The target is a DUF1064 domain-containing protein.

Target sequence: MAGFSRNSVEGKAASGRLALGRLKTGERNKTEQQYEAMLEDMRIAGDVLWYRFEGVKLRLADNTFYTPDFAVMLATGLMEMHEVKGFWQDDARVKIKVAAELYPFRFIAAVPRKKKDGGGWHVEVFE

Starting minibinder: QVRRMFKLTEEEPERMEELLEERTGLELSPDMPDEQRYQMLRYLAAQFPDIYEEMKEELERRQ

Predicted starting complex, target first:
Amino acid sequence: MAGFSRNSVEGKAASGRLALGRLKTGERNKTEQQYEAMLEDMRIAGDVLWYRFEGVKLRLADNTFYTPDFAVMLATGLMEMHEVKGFWQDDARVKIKVAAELYPFRFIAAVPRKKKDGGGWHVEVFE
Amino acid sequence: QVRRMFKLTEEEPERMEELLEERTGLELSPDMPDEQRYQMLRYLAAQFPDIYEEMKEELERRQ
Repeated sequence: MAGFSRNSVEGKAASGRLALGRLKTGERNKTEQQYEAMLEDMRIAGDVLWYRFEGVKLRLADNTFYTPDFAVMLATGLMEMHEVKGFWQDDARVKIKVAAELYPFRFIAAVPRKKKDGGGWHVEVFE
Repeated sequence: QVRRMFKLTEEEPERMEELLEERTGLELSPDMPDEQRYQMLRYLAAQFPDIYEEMKEELERRQ
């Protein structure tokens, strides 16, 4: 087993261990994957301490829940919840506003900018 | 006060998580690594000093 564990299991075990410790890539849409790459760049740069795809589930009312796309701890110690959208829907803004009233996190919604407009993200902060 | 709250979180992390979830309705992902979970618990405990008092009272009842 010792001489075998790195060769025969390494690829699967390493991939499985990385998925458990970081993210489950197969469950993210393309826009969320692009945003996560930016979060990783910020983590490497030291601005983000950690991030977690769907790291928390928030109760907004009896039998009403909201799972932000990412839980993000900044290096400053502030906890943020980031919601990533390809476009805005009225229902999504309502849930974010309610969550921002109930929980002690900064809530952020991000929509991608087109590459011809310089790329990046348009960001809205909820109190 | 805050140092005592962080110490209680270190000593009784699962109980602190239960009290915070009861107080707030927030659930942490079961896949969250222990480091992230602990840092989140410390963050939340600092936001809700009434949880510290409840944990303190519970520990006193155990004696």

Nothing here is measured in a lab: every structure and outcome is a computer prediction.

## Mutant 1: Ser29 and Met32

Could p.Ser29Tyr + p.Met32Thr boost the starting binder's predicted affinity for the target?

Prediction: No, binding likely falls sharply, so the starting design remains the reference, the best so far.

Binder Ser29 makes a main-chain hydrogen bond with target Gly55. Tyr29 spreads over target Glu54 to Lys57 and bonds to Thr67, but loses that main-chain link, while Thr32 only grazes the glycine that Met32 covers. Broader contact may not replace backbone pairing.

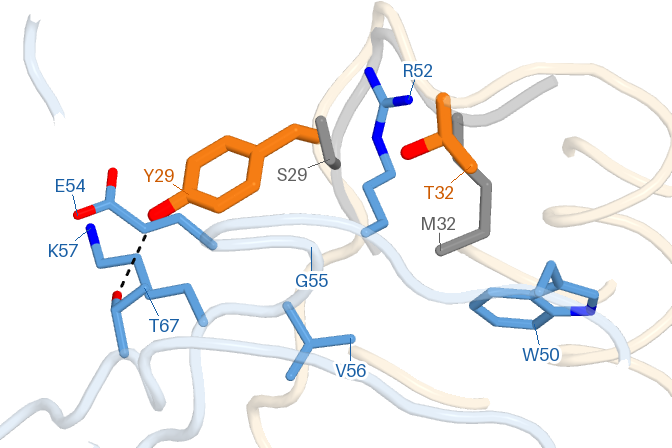
p.Ser29Tyr + p.Met32Thr, old side chains gray and new orange, with target Gly55, Lys57 and Thr67 in blue. Here and below, any dashes link polar atoms that lie close in one sampled model; the discussion ignores those that don't recur across predictions.

## Mutant 2: Tyr38 and Tyr43

Would p.Tyr38Lys + p.Tyr43Trp compromise the binder's modelled hold?

Prediction: Yes, likely severely.

In the reference, binder Tyr43 rests against target Leu78, Met79 and Phe105 and hydrogen-bonds to the Pro104 backbone; binder Tyr38 has no lasting target contact. The mutant cannot be placed reliably, so contacts cannot tell us which mutation is responsible.

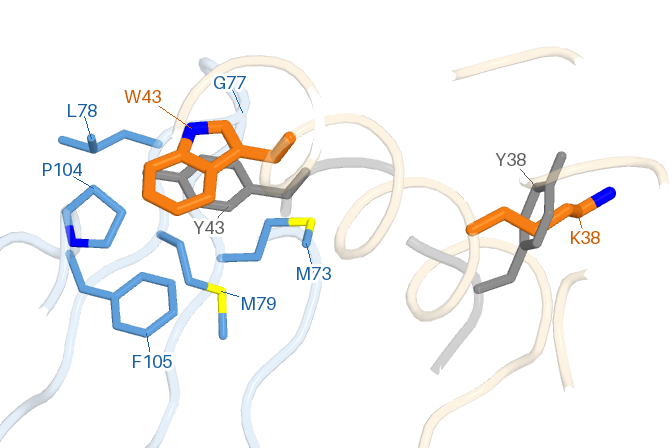
p.Tyr38Lys + p.Tyr43Trp, with target Met79, Pro104 and Phe105.

## Mutant 3: Met40 and Tyr43

Compare p.Met40Val + p.Tyr43Leu with the reference: which is expected to bind more tightly?

Prediction: The reference does, by far.

Binder Val40 still meets target Met79 and Phe105, but Leu43 only brushes this patch and lacks tyrosine's hydrogen bond. The binder shifts, and its Leu26 leaves target Leu58, Tyr103 and Phe105. The smaller pair probably underfills this hydrophobic surface.

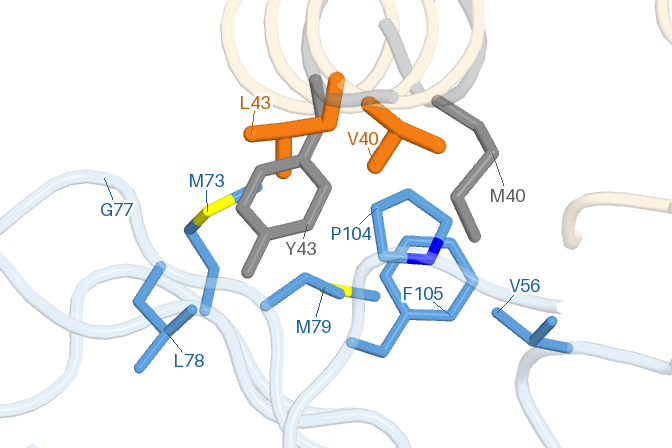
p.Met40Val + p.Tyr43Leu, with target Leu78, Met79 and Phe105.

## Mutant 4: Glu27 and Met40

Could p.Glu27Trp + p.Met40Phe boost computed affinity?

Prediction: No, it likely reduces binding greatly.

Binder Trp27 keeps the backbone bond to target Lys57 and lies against Lys57 and Phe65. Binder Phe40 adds target Trp50, Val56 and Met81 to methionine's partners. These gains do not explain the loss, though the bulky rings may strain the fit.

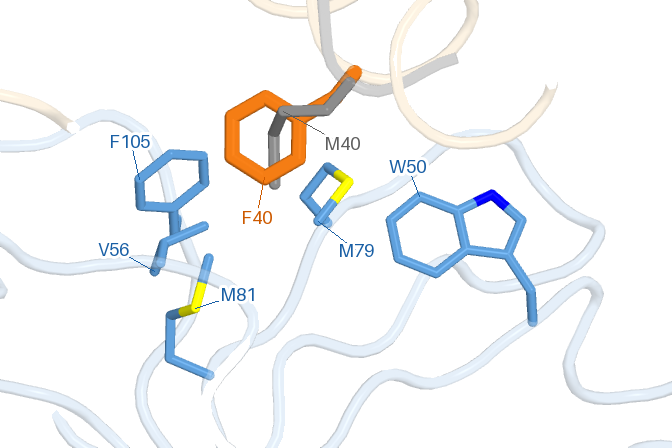
p.Met40Phe, with target Trp50, Val56, Met79, Met81 and Phe105.

## Mutant 5: Pro33, Gln39 and Phe48

Would p.Pro33Trp + p.Gln39Leu + p.Phe48Ile loosen the predicted grip?

Prediction: Yes, it likely would.

The binder repositions, with Trp33 meeting target Ala19 and Arg22 instead of Arg52. Leu39 cannot make glutamine's hydrogen bond to target Trp50, and Ile48 loses target Pro104. Any of these changes could contribute.

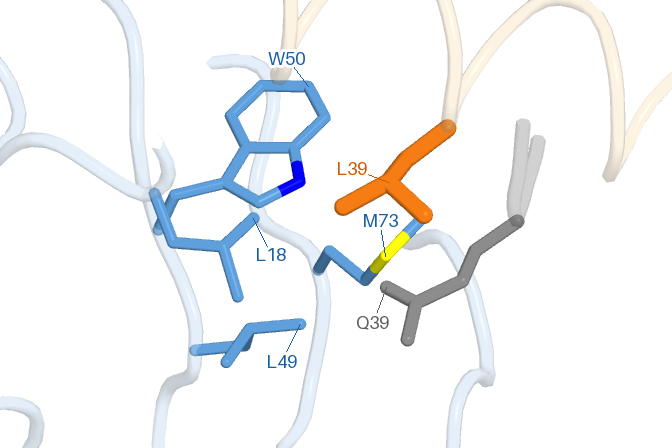
p.Gln39Leu, with target Trp50 and Met73.

## Mutant 6: Met32, Tyr43 and Phe48

Which is modelled to bind more tightly, p.Met32Phe + p.Tyr43Lys + p.Phe48Gln or the reference?

Prediction: The reference, by a wide margin.

No dependable bound arrangement emerges. Binder Tyr43 and Phe48 normally cover the nonpolar patch around target Met79, Pro104 and Phe105. Charged lysine and polar glutamine plausibly suit it poorly, although Phe32 may share the blame.

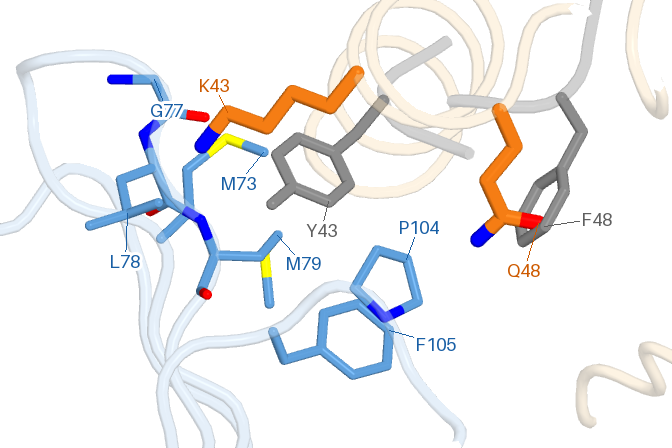
p.Tyr43Lys + p.Phe48Gln laid onto the reference pose, with target Met79, Pro104 and Phe105.

## Mutant 7: Leu26, Ser29 and Tyr43

Could p.Leu26Ile + p.Ser29Asp + p.Tyr43Trp raise predicted affinity?

Prediction: Yes, it likely boosts binding. All three mutations carry forward into the new reference.

Binder Ile26 retains leucine's partners. Asp29 preserves the backbone bond to target Gly55 and adds a salt bridge to target Arg52. Trp43 covers target Met79, Pro104 and Phe105, hydrogen-bonding to the backbone of Gly77 rather than Pro104. Charge pairing and the broader ring may both help, but neither is isolated. Tryptophan's acceptance here suggests that mutant 2 suffers from Lys38 or from that combination.

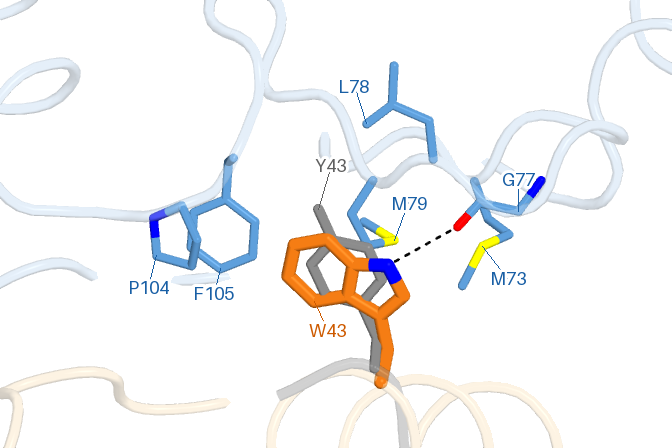
p.Tyr43Trp, with target Gly77, Met79, Pro104 and Phe105.

## Mutant 8: Arg15, Thr24 and Trp43

Would p.Arg15Lys + p.Thr24Phe + p.Trp43Phe compromise the computed hold?

Prediction: Yes, likely weakening it.

Binder position 15 stays off the interface, and Phe24 keeps the backbone bond to target Tyr103. Phe43 still sits on the hydrophobic patch but, lacking tryptophan's ring NH, loses the bond to target Gly77, along with the Pro104 contact. That is a plausible cause.

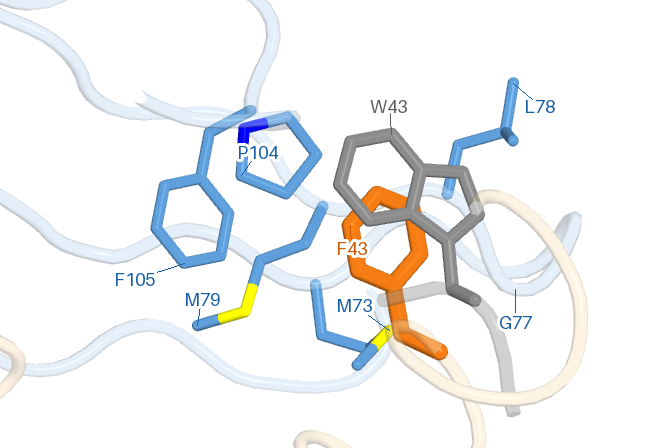
p.Trp43Phe, with target Gly77, Leu78, Met79 and Phe105.

## Mutant 9: Asp31 and Gln36

Set p.Asp31Gly + p.Gln36Arg beside the reference: which has the tighter predicted binding?

Prediction: The reference does.

Binder Gly31 retains the backbone bond to target Arg52. Arg36 stays against target Trp50 and bonds to the Tyr51 backbone, but brings positive charge near Arg52, which loses contact with binder Pro33. Repulsion, or a floppier glycine loop, may outweigh the new bond.

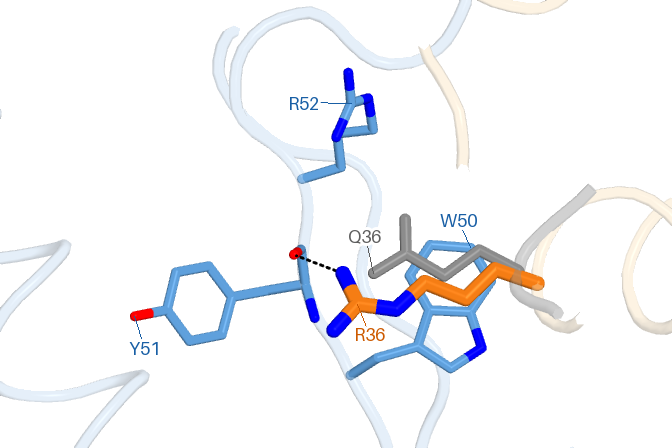
p.Gln36Arg, with target Trp50, Tyr51 and Arg52.

## Mutant 10: Glu27 and Asp31

Could p.Glu27Val + p.Asp31Tyr boost modelled affinity?

Prediction: No, binding likely stays level, and neither mutation is kept.

Binder positions 27 and 31 still bond to target Lys57 and Arg52, respectively. Both use their backbones, which probably explains the tolerance. Tyr31 also reaches target Val9, without evident benefit.

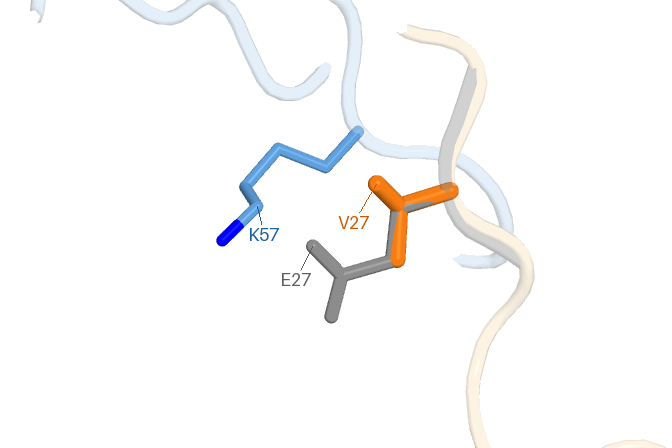
p.Glu27Val beside target Lys57, with the reference laid onto the new pose.

## Mutant 11: Arg23, Asp31 and Gln39

Would p.Arg23Ala + p.Asp31Tyr + p.Gln39Arg weaken the expected hold?

Prediction: Yes, likely by a lot.

Binder Ala23 gives up a glancing contact with target Arg59. Arg39 lies against target Leu49 and Met73, without glutamine's bond to Trp50. Since Tyr31 keeps its backbone bond and is tolerated in mutant 10, suspicion falls on the other mutations.

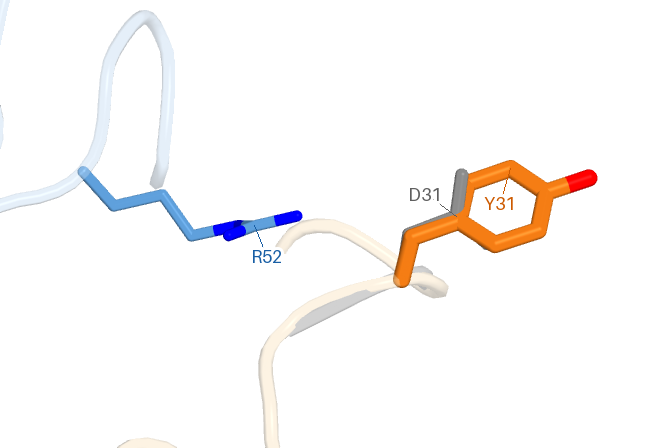
p.Asp31Tyr, with target Arg52.

## Mutant 12: Met40 and Arg62

Compare p.Met40Leu + p.Arg62Glu with the reference: which is computed to bind better?

Prediction: The reference does.

Binder Leu40 keeps target Met79 but trades Phe105 for Trp50. Position 62 has no stable target contact either way, so flexible, unbranched methionine may simply fit better, although the charge reversal could act indirectly.

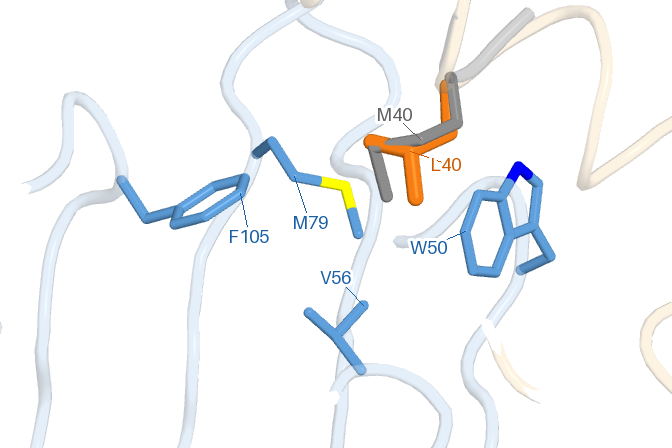
p.Met40Leu with target Trp50, Met79 and Phe105, the reference overlaid on the new pose.

## Mutant 13: Asp29 and Leu44

Could p.Asp29Gln + p.Leu44Phe strengthen predicted binding?

Prediction: No, it likely reduces it.

Neutral binder Gln29 keeps the backbone bond to target Gly55 but forfeits the Arg52 salt bridge. Phe44, despite its size, loses leucine's contact with target Phe105, and binder Gln47 leaves target Pro104. Both charge and fit may matter.

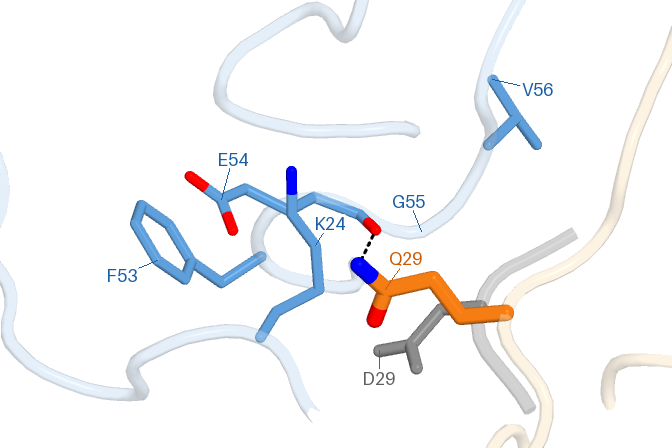
p.Asp29Gln with target Glu54 and Gly55, the reference overlaid on the new pose.

## Mutant 14: Ile26 and Phe48

Would p.Ile26Val + p.Phe48Leu compromise the modelled grip?

Prediction: Yes, it probably loosens.

Binder Val26 still meets target Leu58, Tyr103 and Phe105, while Leu48 scarcely reaches target Pro104. Both side chains shrink, probably burying less nonpolar surface. Ile48 in mutant 5 also loses this proline, hinting that an aromatic ring suits it.

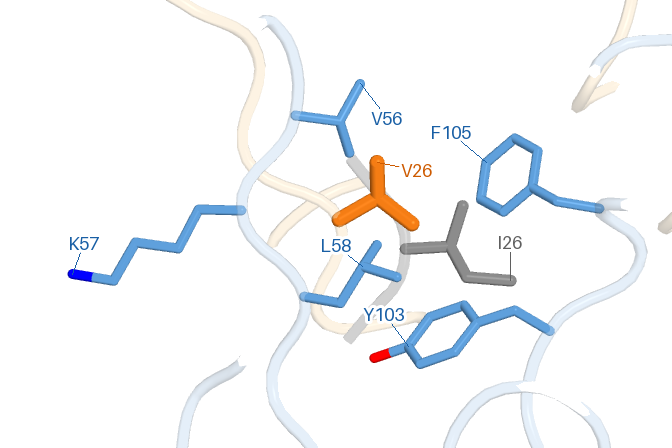
p.Ile26Val, with target Leu58, Tyr103 and Phe105.

## Mutant 15: Gln39 and Trp43

Which is expected to bind more tightly, p.Gln39Tyr + p.Trp43His or the reference?

Prediction: The reference does.

Binder Tyr39 touches target Trp50 without hydrogen-bonding. His43 takes over that bond, abandoning target Gly77, Met79, Pro104 and Phe105. As the binder moves, its Asp31 and Pro33 lose target Arg52. Smaller, more polar histidine may anchor the helix poorly.

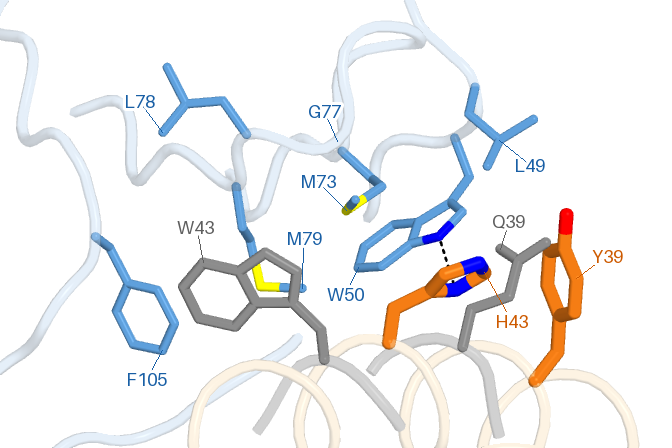
p.Gln39Tyr + p.Trp43His, with target Trp50, Met73 and Met79.

## Mutant 16: Glu10 and Thr24

Could p.Glu10Asp + p.Thr24Arg boost computed affinity?

Prediction: Yes, it likely boosts binding, and both mutations enter the reference.

Binder position 10 remains off the interface, and Arg24 makes the same backbone bond to target Tyr103 as threonine. Elsewhere, binder Gln39 regains target Met73, while binder Ile26 loses target Phe105. These contacts do not clearly explain the gain.

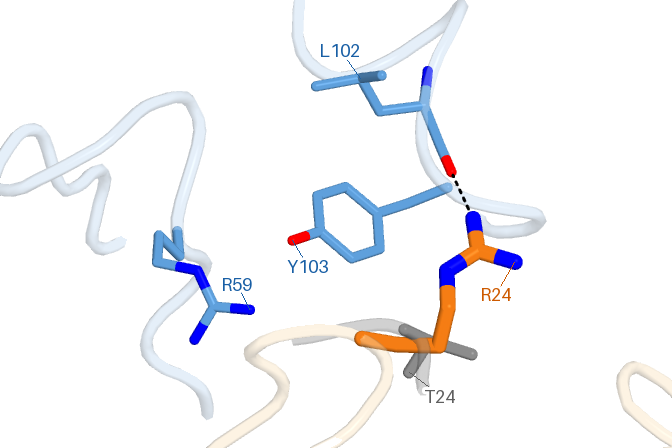
p.Thr24Arg, with target Arg59, Leu102 and Tyr103.

## Mutant 17: Pro13, Glu14 and Leu28

Would p.Pro13Leu + p.Glu14Leu + p.Leu28Ile compromise the predicted hold?

Prediction: Unlikely; it probably stays the same, and the reference stands.

Binder positions 13 and 14 make no persistent target contact, and Ile28, like leucine, only skims target Gly55. Binder Met40 exchanges target Phe105 for Trp50 and Val56, so losing that contact need not be costly in itself.

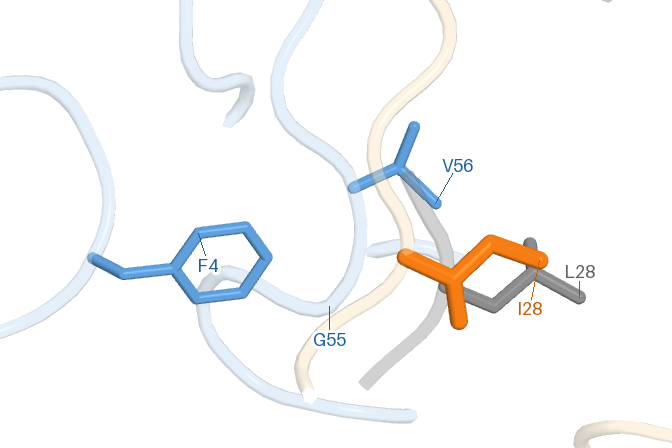
p.Leu28Ile, with target Gly55 and Val56.

## What the predictions favor

The best design carries p.Glu10Asp + p.Thr24Arg + p.Leu26Ile + p.Ser29Asp + p.Tyr43Trp. Its interface is confidently modelled, and its predicted binding is far better than the start's.

Final sequence: QVRRMFKLTDEEPERMEELLEERRGIELDPDMPDEQRYQMLRWLAAQFPDIYEEMKEELERRQ

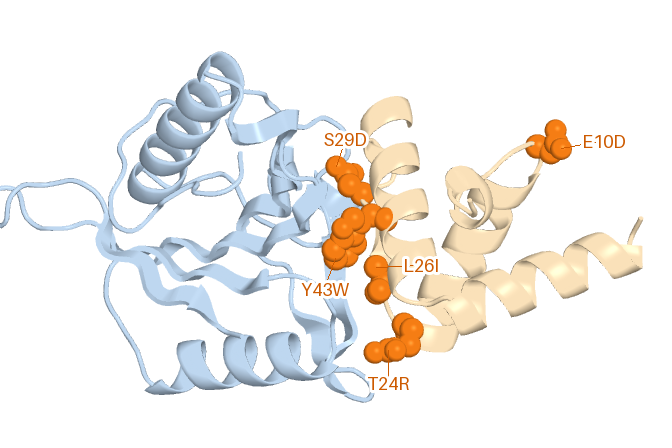
The final complex, target pale blue and binder pale orange, with side chains that differ from the start as orange spheres.

Because mutations always come in groups, individual preferences are inferences. The predictions favor backbone pairing of binder Gly25, Glu27 and Asp29 with target Arg59, Lys57 and Gly55. Alongside, they favor hydrophobic Ile26 against target Leu58 and Tyr103, and an acid at 29 for target Arg52. Binder positions 27 and 31 allow some side-chain variety.

Over target Met79, Pro104 and Phe105, they favor a fitted nonpolar face of binder Met40, Trp43, Leu44 and Phe48, with tryptophan also bonding to target Gly77. Beside target Trp50, they favor neutral, polar glutamines at binder 36 and 39.

They disfavor breaking the backbone pairing, placing positive charge near target Arg52, putting small or charged residues at binder 43, and adding bulk merely to touch more of the target.